Replacements in a nanobody against a Bacteroidales DUF3791 protein

The target was a DUF3791 domain-containing protein from Bacteroidales: MDKEVKNKIEYMIACISEFADRYGLSSRQAFSYLYFYKGIAFLDNSYEAEHQFSIEDAVDDVTDYCKRQGGALA

The starting nanobody, numbered sequentially along the chain, was: QVQLQESGGGLVQPGGSLRLSCAASGLTLLDYVLGWFRQAPGKEREFVAMINVLLGRIDYADSVKGRFTISRDNGKNTVYLQMDSLKPEDTAVYYCAAGEDLLGDGRDPSTYESWGQGTQVTVSS

Structure prediction before any mutation:
């Protein structure tokens, strides 16, 4: 696996994990919500900018993004 | 193991109302898509309504929009179907269903692995 691809996957797993912890969800529930409301795509597309900030900051941003996509989870 | 038990069916006059209940055990509502389907004699099972609690999404068949309301109980593993303005064409056995694919097509019966036994709704004058 390419090193940069591996780093991106680990980062996204960390974001999903922090999202799950923050909102009291299982990993499966967190992934399903983030996937449906374009949060996974958001993290994938903004990796270069977002991974330079904390995981908590990235989760803040993806939470706001999912809300703009119609998600009601706060 | 997932078990679903429908109740609340019966005989009503056109224009009347019924509330169906689906008591679920062996599941957490956040992990499942919950749906109502119906089947009249000699017809295929058709989609009525679905709720995805995790995603906050609800969907209805066009034929029941504005007349039927799917909801869930806060604090119970129970899903409801409030049926208002009932018509003779609503006569059917109504089934509750649960599916694990939270991203699946909630209108497609193949999305659902678990099914209740059904409750009869008859709308007749």
């Amino acid at each position: 696996m390419d090193k940069e691809v591996k780093n991106k996957i680990e980062y996204m797993i960390a974001c999903i994990s922090e999202f799950a912890d923050r909102y009291g969800l299982s990993s499966r529930q967190a992934f399903s919500y983030l996937y449906f409301y374009k949060g996974i795509a958001f993290l994938d597309n903004s990796y270069e900018a977002e991974h330079q900030f904390s995981i908590e900051d990235a989760v803040d941003d993806v939470t706001d993004y999912c809300k703009r996509q119609g998600g009601a989870l706060a | 193991q997932v078990q679903l038990q429908e109740s609340g069916g019966g005989l009503v006059q056109p224009g009347g109302s019924l509330r169906l209940s689906c008591a679920a055990s062996g599941l957490t509502l956040l992990d499942y898509v919950l749906g109502w389907f119906r089947q009249a004699p000699g017809k295929e099972r058709e989609f009525v309504a679905m709720i995805n609690v995790l995603l906050g999404r609800i969907d209805y068949a066009d034929s029941v929009k504005g007349r039927f309301t799917i909801s869930r109980d806060n604090g119970k593993n129970t899903v409801y179907l409030q049926m208002d303005s009932l018509k003779p064409e609503d006569t059917a056995v109504y089934y509750c269903a649960a599916g694990e694919d939270l991203l699946g097509d909630g209108r497609d019966p193949s999305t659902y692995e678990s099914w209740g036994q059904g409750t009869q709704v008859t709308v007749s004058s």

All structures and binding outcomes here came from computation, not experiment.

Consider binder Leu30 to Ala with Leu55 to Met, which greatly worsened predicted binding. In CDR1, Leu30 had only grazed target Gln29, while Leu55 in CDR2 had nestled against target Tyr33, Phe36 and Tyr37, with a backbone hydrogen bond to Tyr37. The mutant could not be placed reliably. Flexible methionine may have suited that aromatic patch less well, but the replacements were not separated.

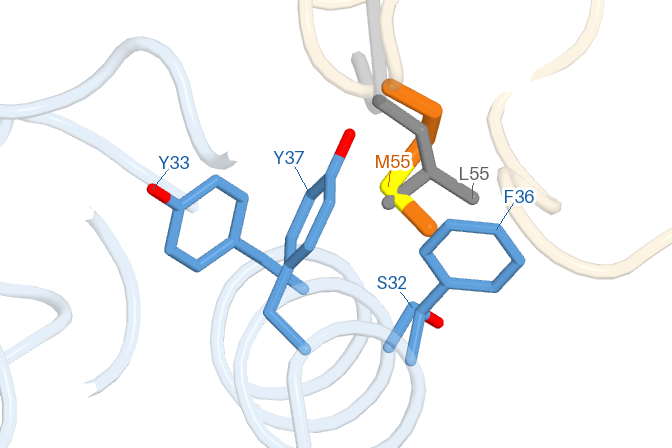
Leu55 to Met near target Tyr33, Phe36 and Tyr37, with the old side chain gray, the new one orange and target residues blue. Each close-up shows one of several predicted models, with close polar atoms joined by dashes; the description keeps to bonds found in a majority of the models.

With the starting design still the baseline, Asp31 to Phe plus Glu100 to Thr sharply lowered predicted affinity. Binder Asp31 had formed a salt bridge with target Arg28 and a hydrogen bond to target Gln29, and Glu100 in CDR3 had bonded to Arg28 through the backbone. No dependable pose emerged. Phenylalanine could replace neither of the aspartate's polar interactions, a plausible cause.

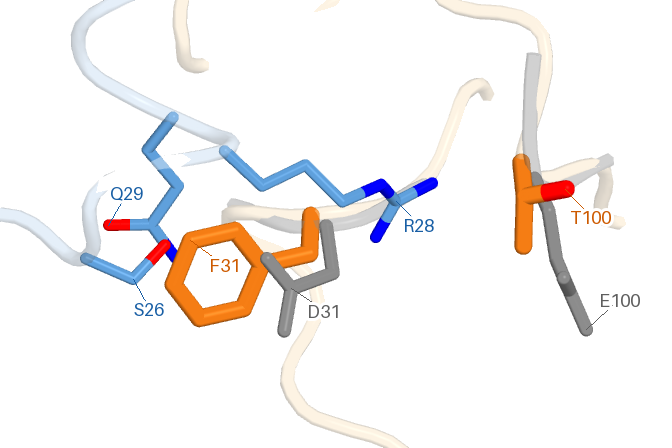
Asp31 to Phe and Glu100 to Thr, overlaid on the earlier pose, near target Arg28 and Gln29.

When Arg57 to Leu and Glu100 to Gly were engineered in, the nanobody became a tighter predicted partner, and this mutant became the current lead. Binder Leu57 in CDR2 rested against target Phe36, as the arginine had, and Gly100 kept the backbone hydrogen bond to target Arg28. An uncharged, greasy side chain may have suited the phenyl ring better, though either replacement could have supplied the gain.

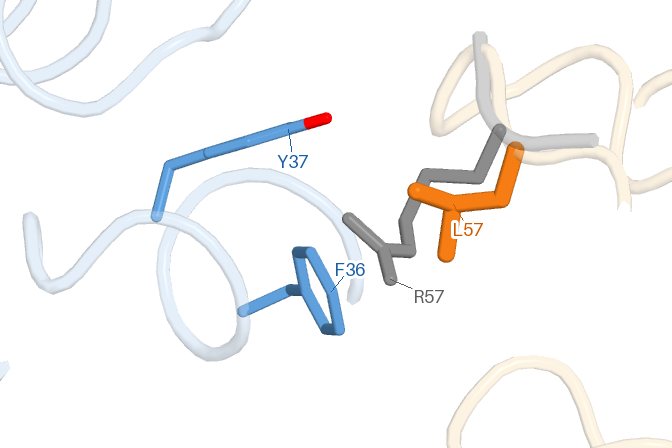
Arg57 to Leu beside target Phe36 and Tyr37.

Next came Asp31 to Ala with Leu57 to Lys, which made modelled binding much worse than the current lead's. The mutant's position on the target was uncertain. Alanine removed the binder carboxylate that had engaged target Arg28 and Gln29, and lysine put a charge back where leucine had met target Phe36. Both could have contributed.

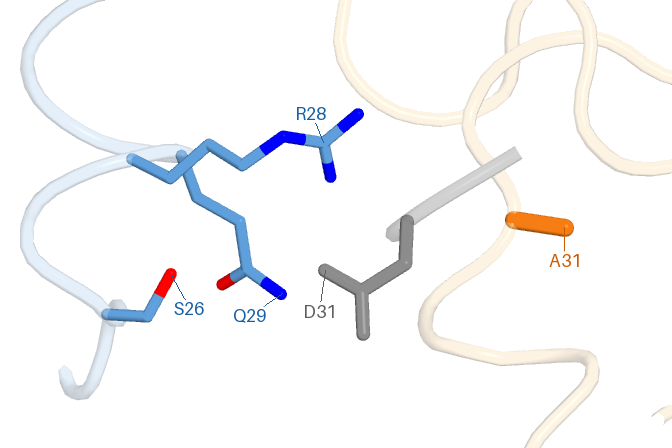
Asp31 to Ala, overlaid on the earlier pose, near target Arg28 and Gln29.

Against the same lead, binder Thr28 to Ala, Gly99 to Asp, Gly100 to Glu and Leu102 to Ile together raised predicted affinity, and all were carried forward. Binder positions 28 and 99 made no lasting target contact before or after, and position 100 kept its backbone bond to target Arg28. In CDR3, Leu102 had leaned on target Arg28 and Ser32, whereas Ile102 merely brushed Ser32. Binder Asp31 also lost its salt bridge, so the contacts did not explain the gain.

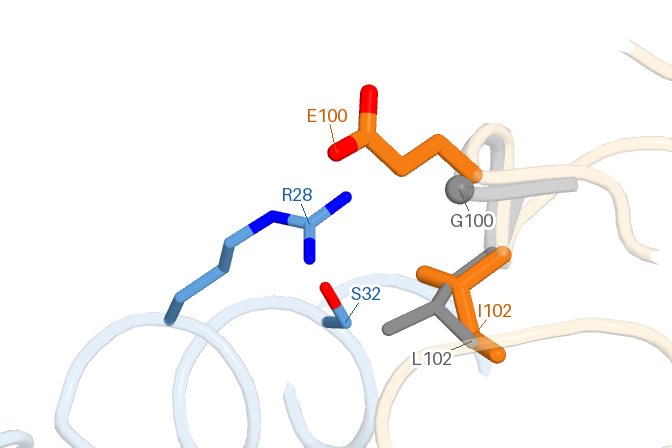
Leu102 to Ile and Gly100 to Glu near target Arg28 and Ser32.

With Leu30 to Arg and Leu55 to Arg built into this new lead, the expected result was a far looser partner. Binder Leu30 had been lying against target Gln29, and Leu55 against the target's aromatic patch. No trustworthy complex was obtained. Long, charged side chains were probably poor substitutes for these compact nonpolar contacts.

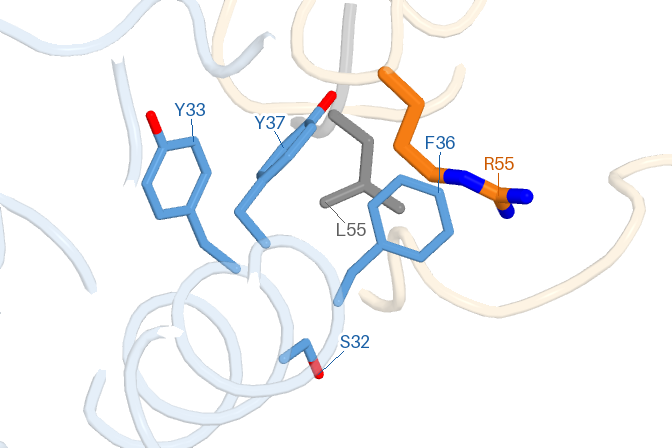
Leu55 to Arg near target Tyr33, Phe36 and Tyr37.

Take Asp31 to Thr with Leu55 to Tyr, which severely weakened predicted binding. In the current lead, binder Asp31 still hydrogen bonded to target Gln29, and Leu55 sat against target Tyr33, Phe36 and Tyr37. The mutant had no clear binding mode. Threonine may have missed the hydrogen bond, or tyrosine may have been too bulky for the leucine's place.

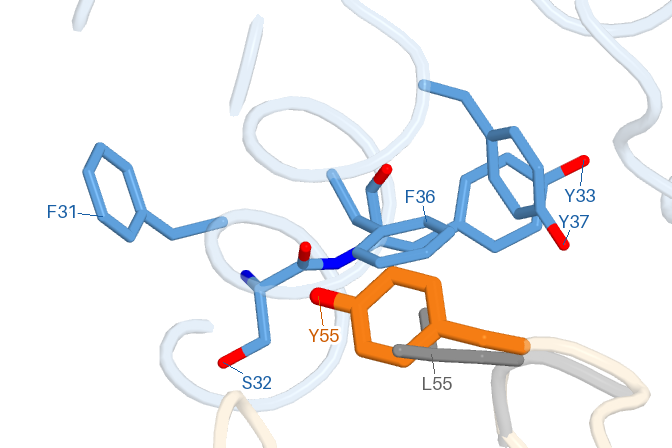
Leu55 to Tyr, overlaid on the earlier pose, near target Tyr33, Phe36 and Tyr37.

Relative to the current lead, Leu30 to Ala plus Leu54 to Phe cut computed affinity heavily. Binder Leu54 in CDR2 had fitted against target Leu25, Gln29 and Tyr33, with Leu30 also touching Gln29. The model could not settle on a pose. Shrinking one leucine and enlarging the other may have spoiled the fit around that glutamine.

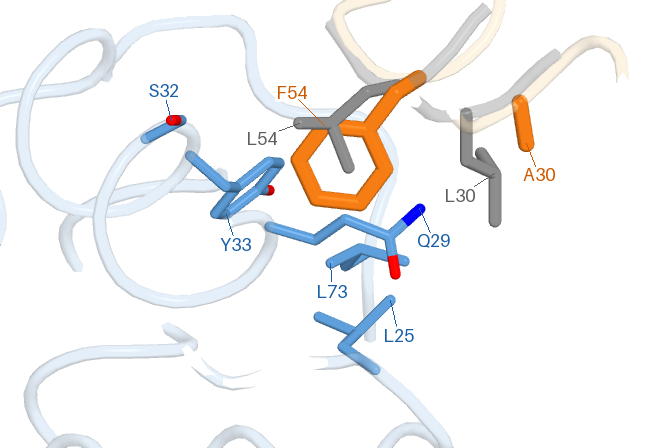
Leu54 to Phe and Leu30 to Ala near target Leu25, Gln29 and Tyr33.

Introducing Leu55 to Phe and Asp99 to Thr gave a much looser predicted partner. The mutant could not be positioned with confidence. Binder Asp99 had no persistent target contact, so suspicion fell on losing Leu55 from the aromatic patch, although position 99 could have affected the shape of CDR3. Aromatic neighbors did not guarantee that another ring would fit.

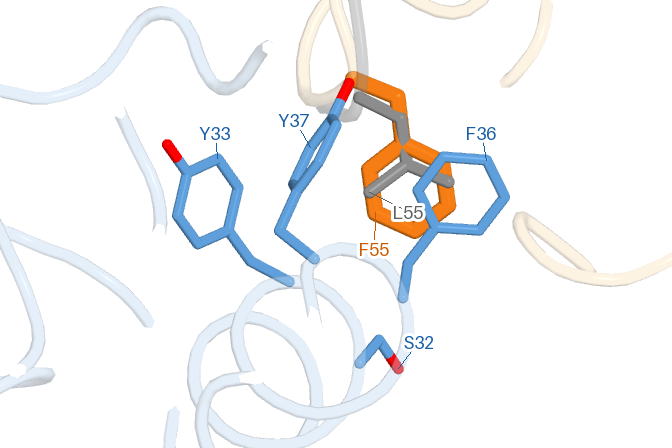
Leu55 to Phe near target Tyr33, Phe36 and Tyr37.

Consider Leu103 to Ala alone, which greatly worsened modelled binding. Binder Leu103 in CDR3 had lain against target Ser32, Tyr35 and Phe36, while alanine made no sustained contact. Binder Leu30 also lost touch with target Gln29. This single replacement suggested that the leucine's nonpolar bulk both covered the aromatic surface and helped seat the rest of the nanobody.

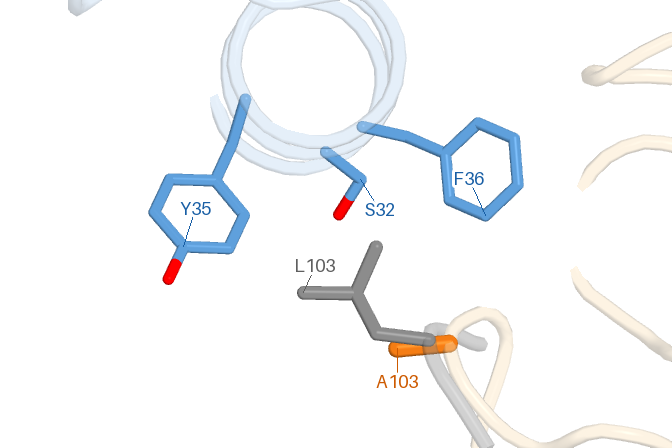
Leu103 to Ala near target Ser32, Tyr35 and Phe36.

Compared with the current lead, Leu55 to Phe, Leu57 to Ser, Leu103 to Phe and Gly106 to Ser lowered predicted affinity drastically. Those binder leucines had all touched target Phe36, while Gly106 in CDR3 had no regular contact. No reliable complex formed in the model. Reshaping so much around Phe36 probably disrupted the fit, but no single replacement could be blamed.

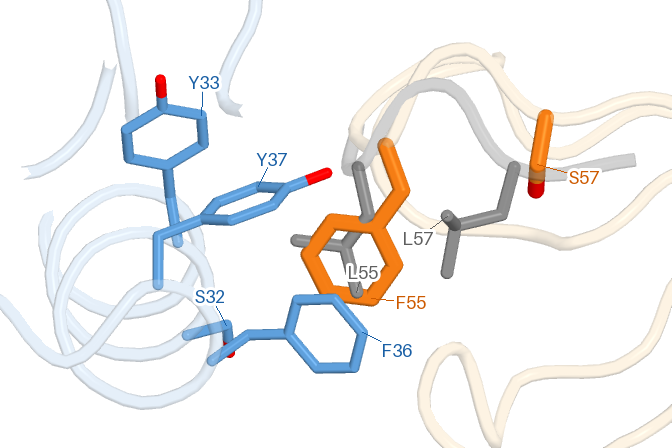
Leu55 to Phe and Leu57 to Ser near target Tyr33, Phe36 and Tyr37.

With only Leu57 to Phe engineered in, the target was predicted to find the nanobody a far looser partner. Binder Phe57 still lay against target Phe36, as the leucine had, so the contacts alone did not account for the drop. Perhaps the rigid ring fitted less comfortably than a branched aliphatic chain.

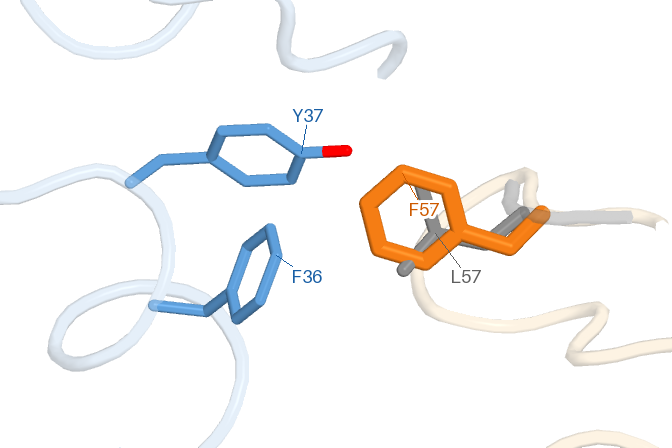
Leu57 to Phe beside target Phe36 and Tyr37.

Another mutant combined Asp31 to Asn, Leu54 to Val, Leu55 to Ile and Leu57 to Lys, which made expected binding much worse. Its placement was unresolved. Binder Asp31 had bonded to target Gln29, and the leucines had covered target Leu25, Gln29, Tyr33, Phe36 and Tyr37. Valine and isoleucine branch closer to the backbone and may have fitted differently, but the accompanying charge changes confounded that reading.

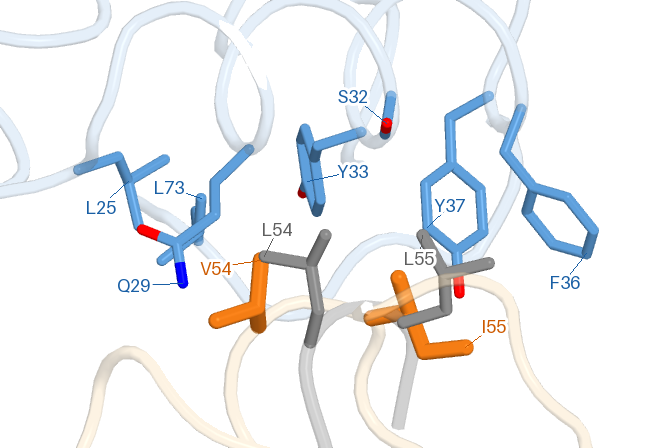
Leu55 to Ile and Leu54 to Val near target Leu25, Gln29, Tyr33, Phe36 and Tyr37.

From the same baseline, Leu30 to Arg, Leu54 to Ser, Glu100 to Val and Leu103 to Met sharply reduced predicted affinity. No convincing pose remained. Binder Leu30 and Leu54 had both met target Gln29, Glu100 had a backbone bond to target Arg28, and Leu103 had reached target Tyr35 and Phe36. Making positions 30 and 54 polar plausibly cost nonpolar contact, though their share was unknown.

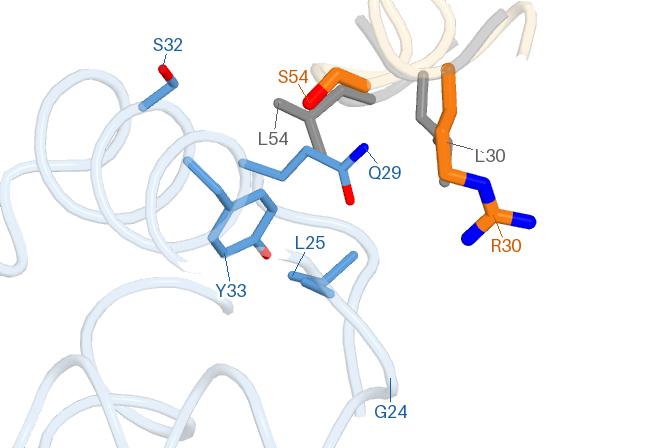
Leu30 to Arg and Leu54 to Ser, overlaid on the earlier pose, near target Leu25, Gln29 and Tyr33.

Putting in Asp31 to Phe and Ile102 to Leu produced a much looser computed partner. The mutant's orientation was uncertain. Binder Ile102 had only skimmed target Ser32, and leucine had been accommodated there in earlier leads. That made the loss of binder Asp31, with its hydrogen bond to target Gln29, the likelier cause.

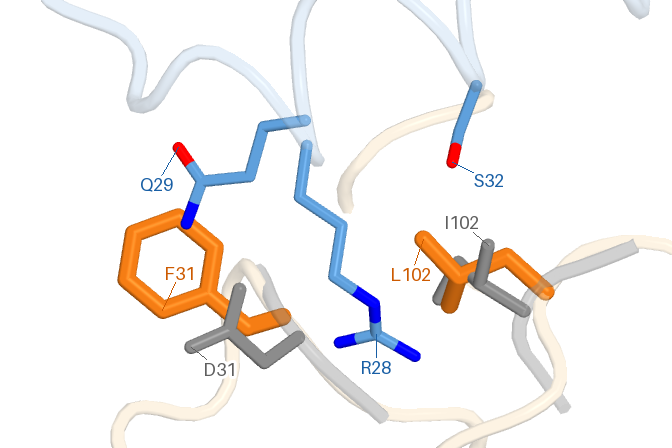
Asp31 to Phe and Ile102 to Leu, overlaid on the earlier pose, near target Arg28, Gln29 and Ser32.

Now take Leu55 to Trp, Leu57 to Ile, Glu100 to Met and Ile102 to Ser, which badly worsened predicted binding. The binder's leucines had faced the target's aromatic patch, Glu100 had bonded to target Arg28, and Ile102 had lightly touched target Ser32. The model found no dependable arrangement. Tryptophan may have crowded the patch, but it was not tested alone.

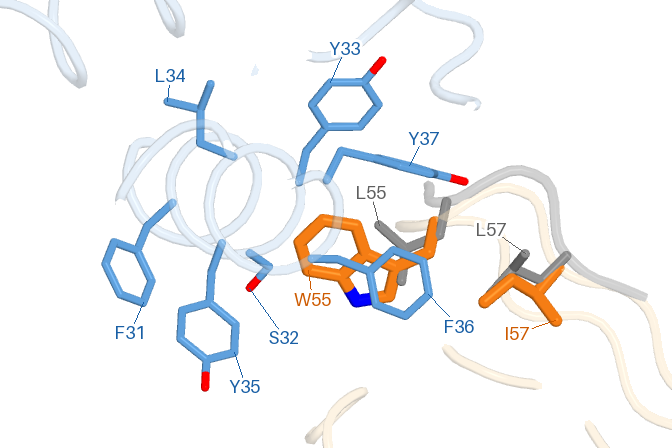
Leu55 to Trp and Leu57 to Ile, overlaid on the earlier pose, near target Tyr33, Phe36 and Tyr37.

With the current lead as the baseline, Glu100 to Phe raised predicted affinity, and this mutant took over as lead. Binder Phe100 kept the backbone hydrogen bond to target Arg28 and added side-chain contact with it. Binder Asp31 regained its salt bridge and gained a backbone bond to Arg28, and Ile102 now rested against that arginine too. The ring may have held Arg28 in a favorable position, possibly through a cation–pi interaction.

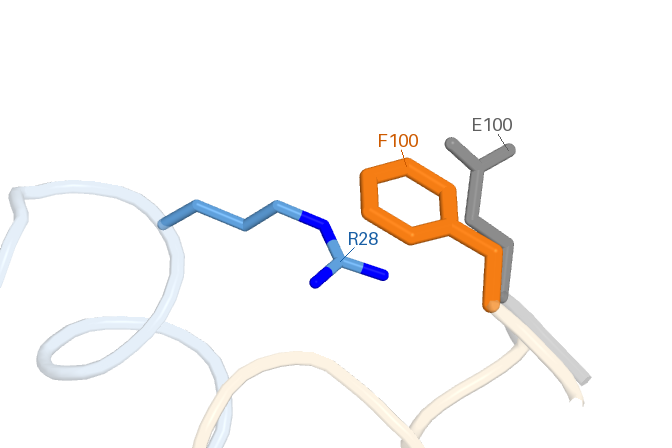
Glu100 to Phe beside target Arg28.

When Leu54 to Asn and Ile102 to Glu were added to that lead, the predicted partnership became far looser. Binder Leu54 had lain against target Gln29 and Tyr33, and Ile102 against target Arg28. The mutant could not be reliably located on the target. Both replacements traded nonpolar surface for polar groups, and an acid near the arginine apparently did not compensate.

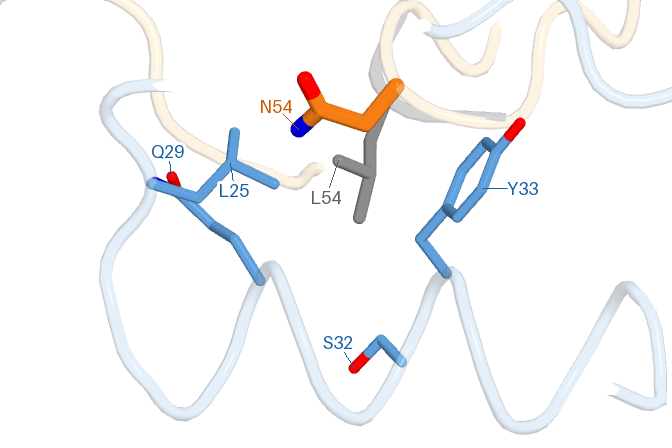
Leu54 to Asn, overlaid on the earlier pose, near target Leu25, Gln29 and Tyr33.

The best design overall was the Glu100 to Phe mutant, with a confidently modelled interface and far better predicted binding than the start. It carried binder Thr28 to Ala, Arg57 to Leu, Gly99 to Asp, Glu100 to Phe and Leu102 to Ile: QVQLQESGGGLVQPGGSLRLSCAASGLALLDYVLGWFRQAPGKEREFVAMINVLLGLIDYADSVKGRFTISRDNGKNTVYLQMDSLKPEDTAVYYCAADFDILGDGRDPSTYESWGQGTQVTVSS

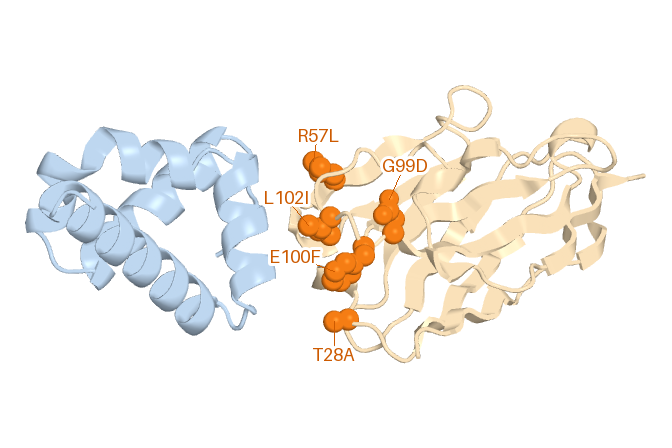
The whole final complex, with the target pale blue, the binder pale orange and side chains that differ from the start as orange spheres.

The predictions favored leucines against the target's helical aromatic surface: binder Leu55 against Tyr33, Phe36 and Tyr37, with its backbone bond to Tyr37; Leu57 against Phe36; and Leu103 against Ser32, Tyr35 and Phe36. Binder Leu30 and Leu54 extended the contact over target Gln29 and Tyr33. Around target Arg28, they favored an acid at binder position 31, which also bonded to target Gln29, an aromatic ring at 100 and an aliphatic side chain at 102. The backbone bond from position 100 was present with glutamate, glycine and phenylalanine alike.

The clearest things to avoid, by these predictions, were trimming binder Leu103 to alanine and enlarging Leu57 to phenylalanine, each tested alone. Every mutant that replaced binder Leu30, Asp31, Leu54 or Leu55 also fared far worse, but always alongside other replacements, so the predictions favored keeping them without showing that each was indispensable.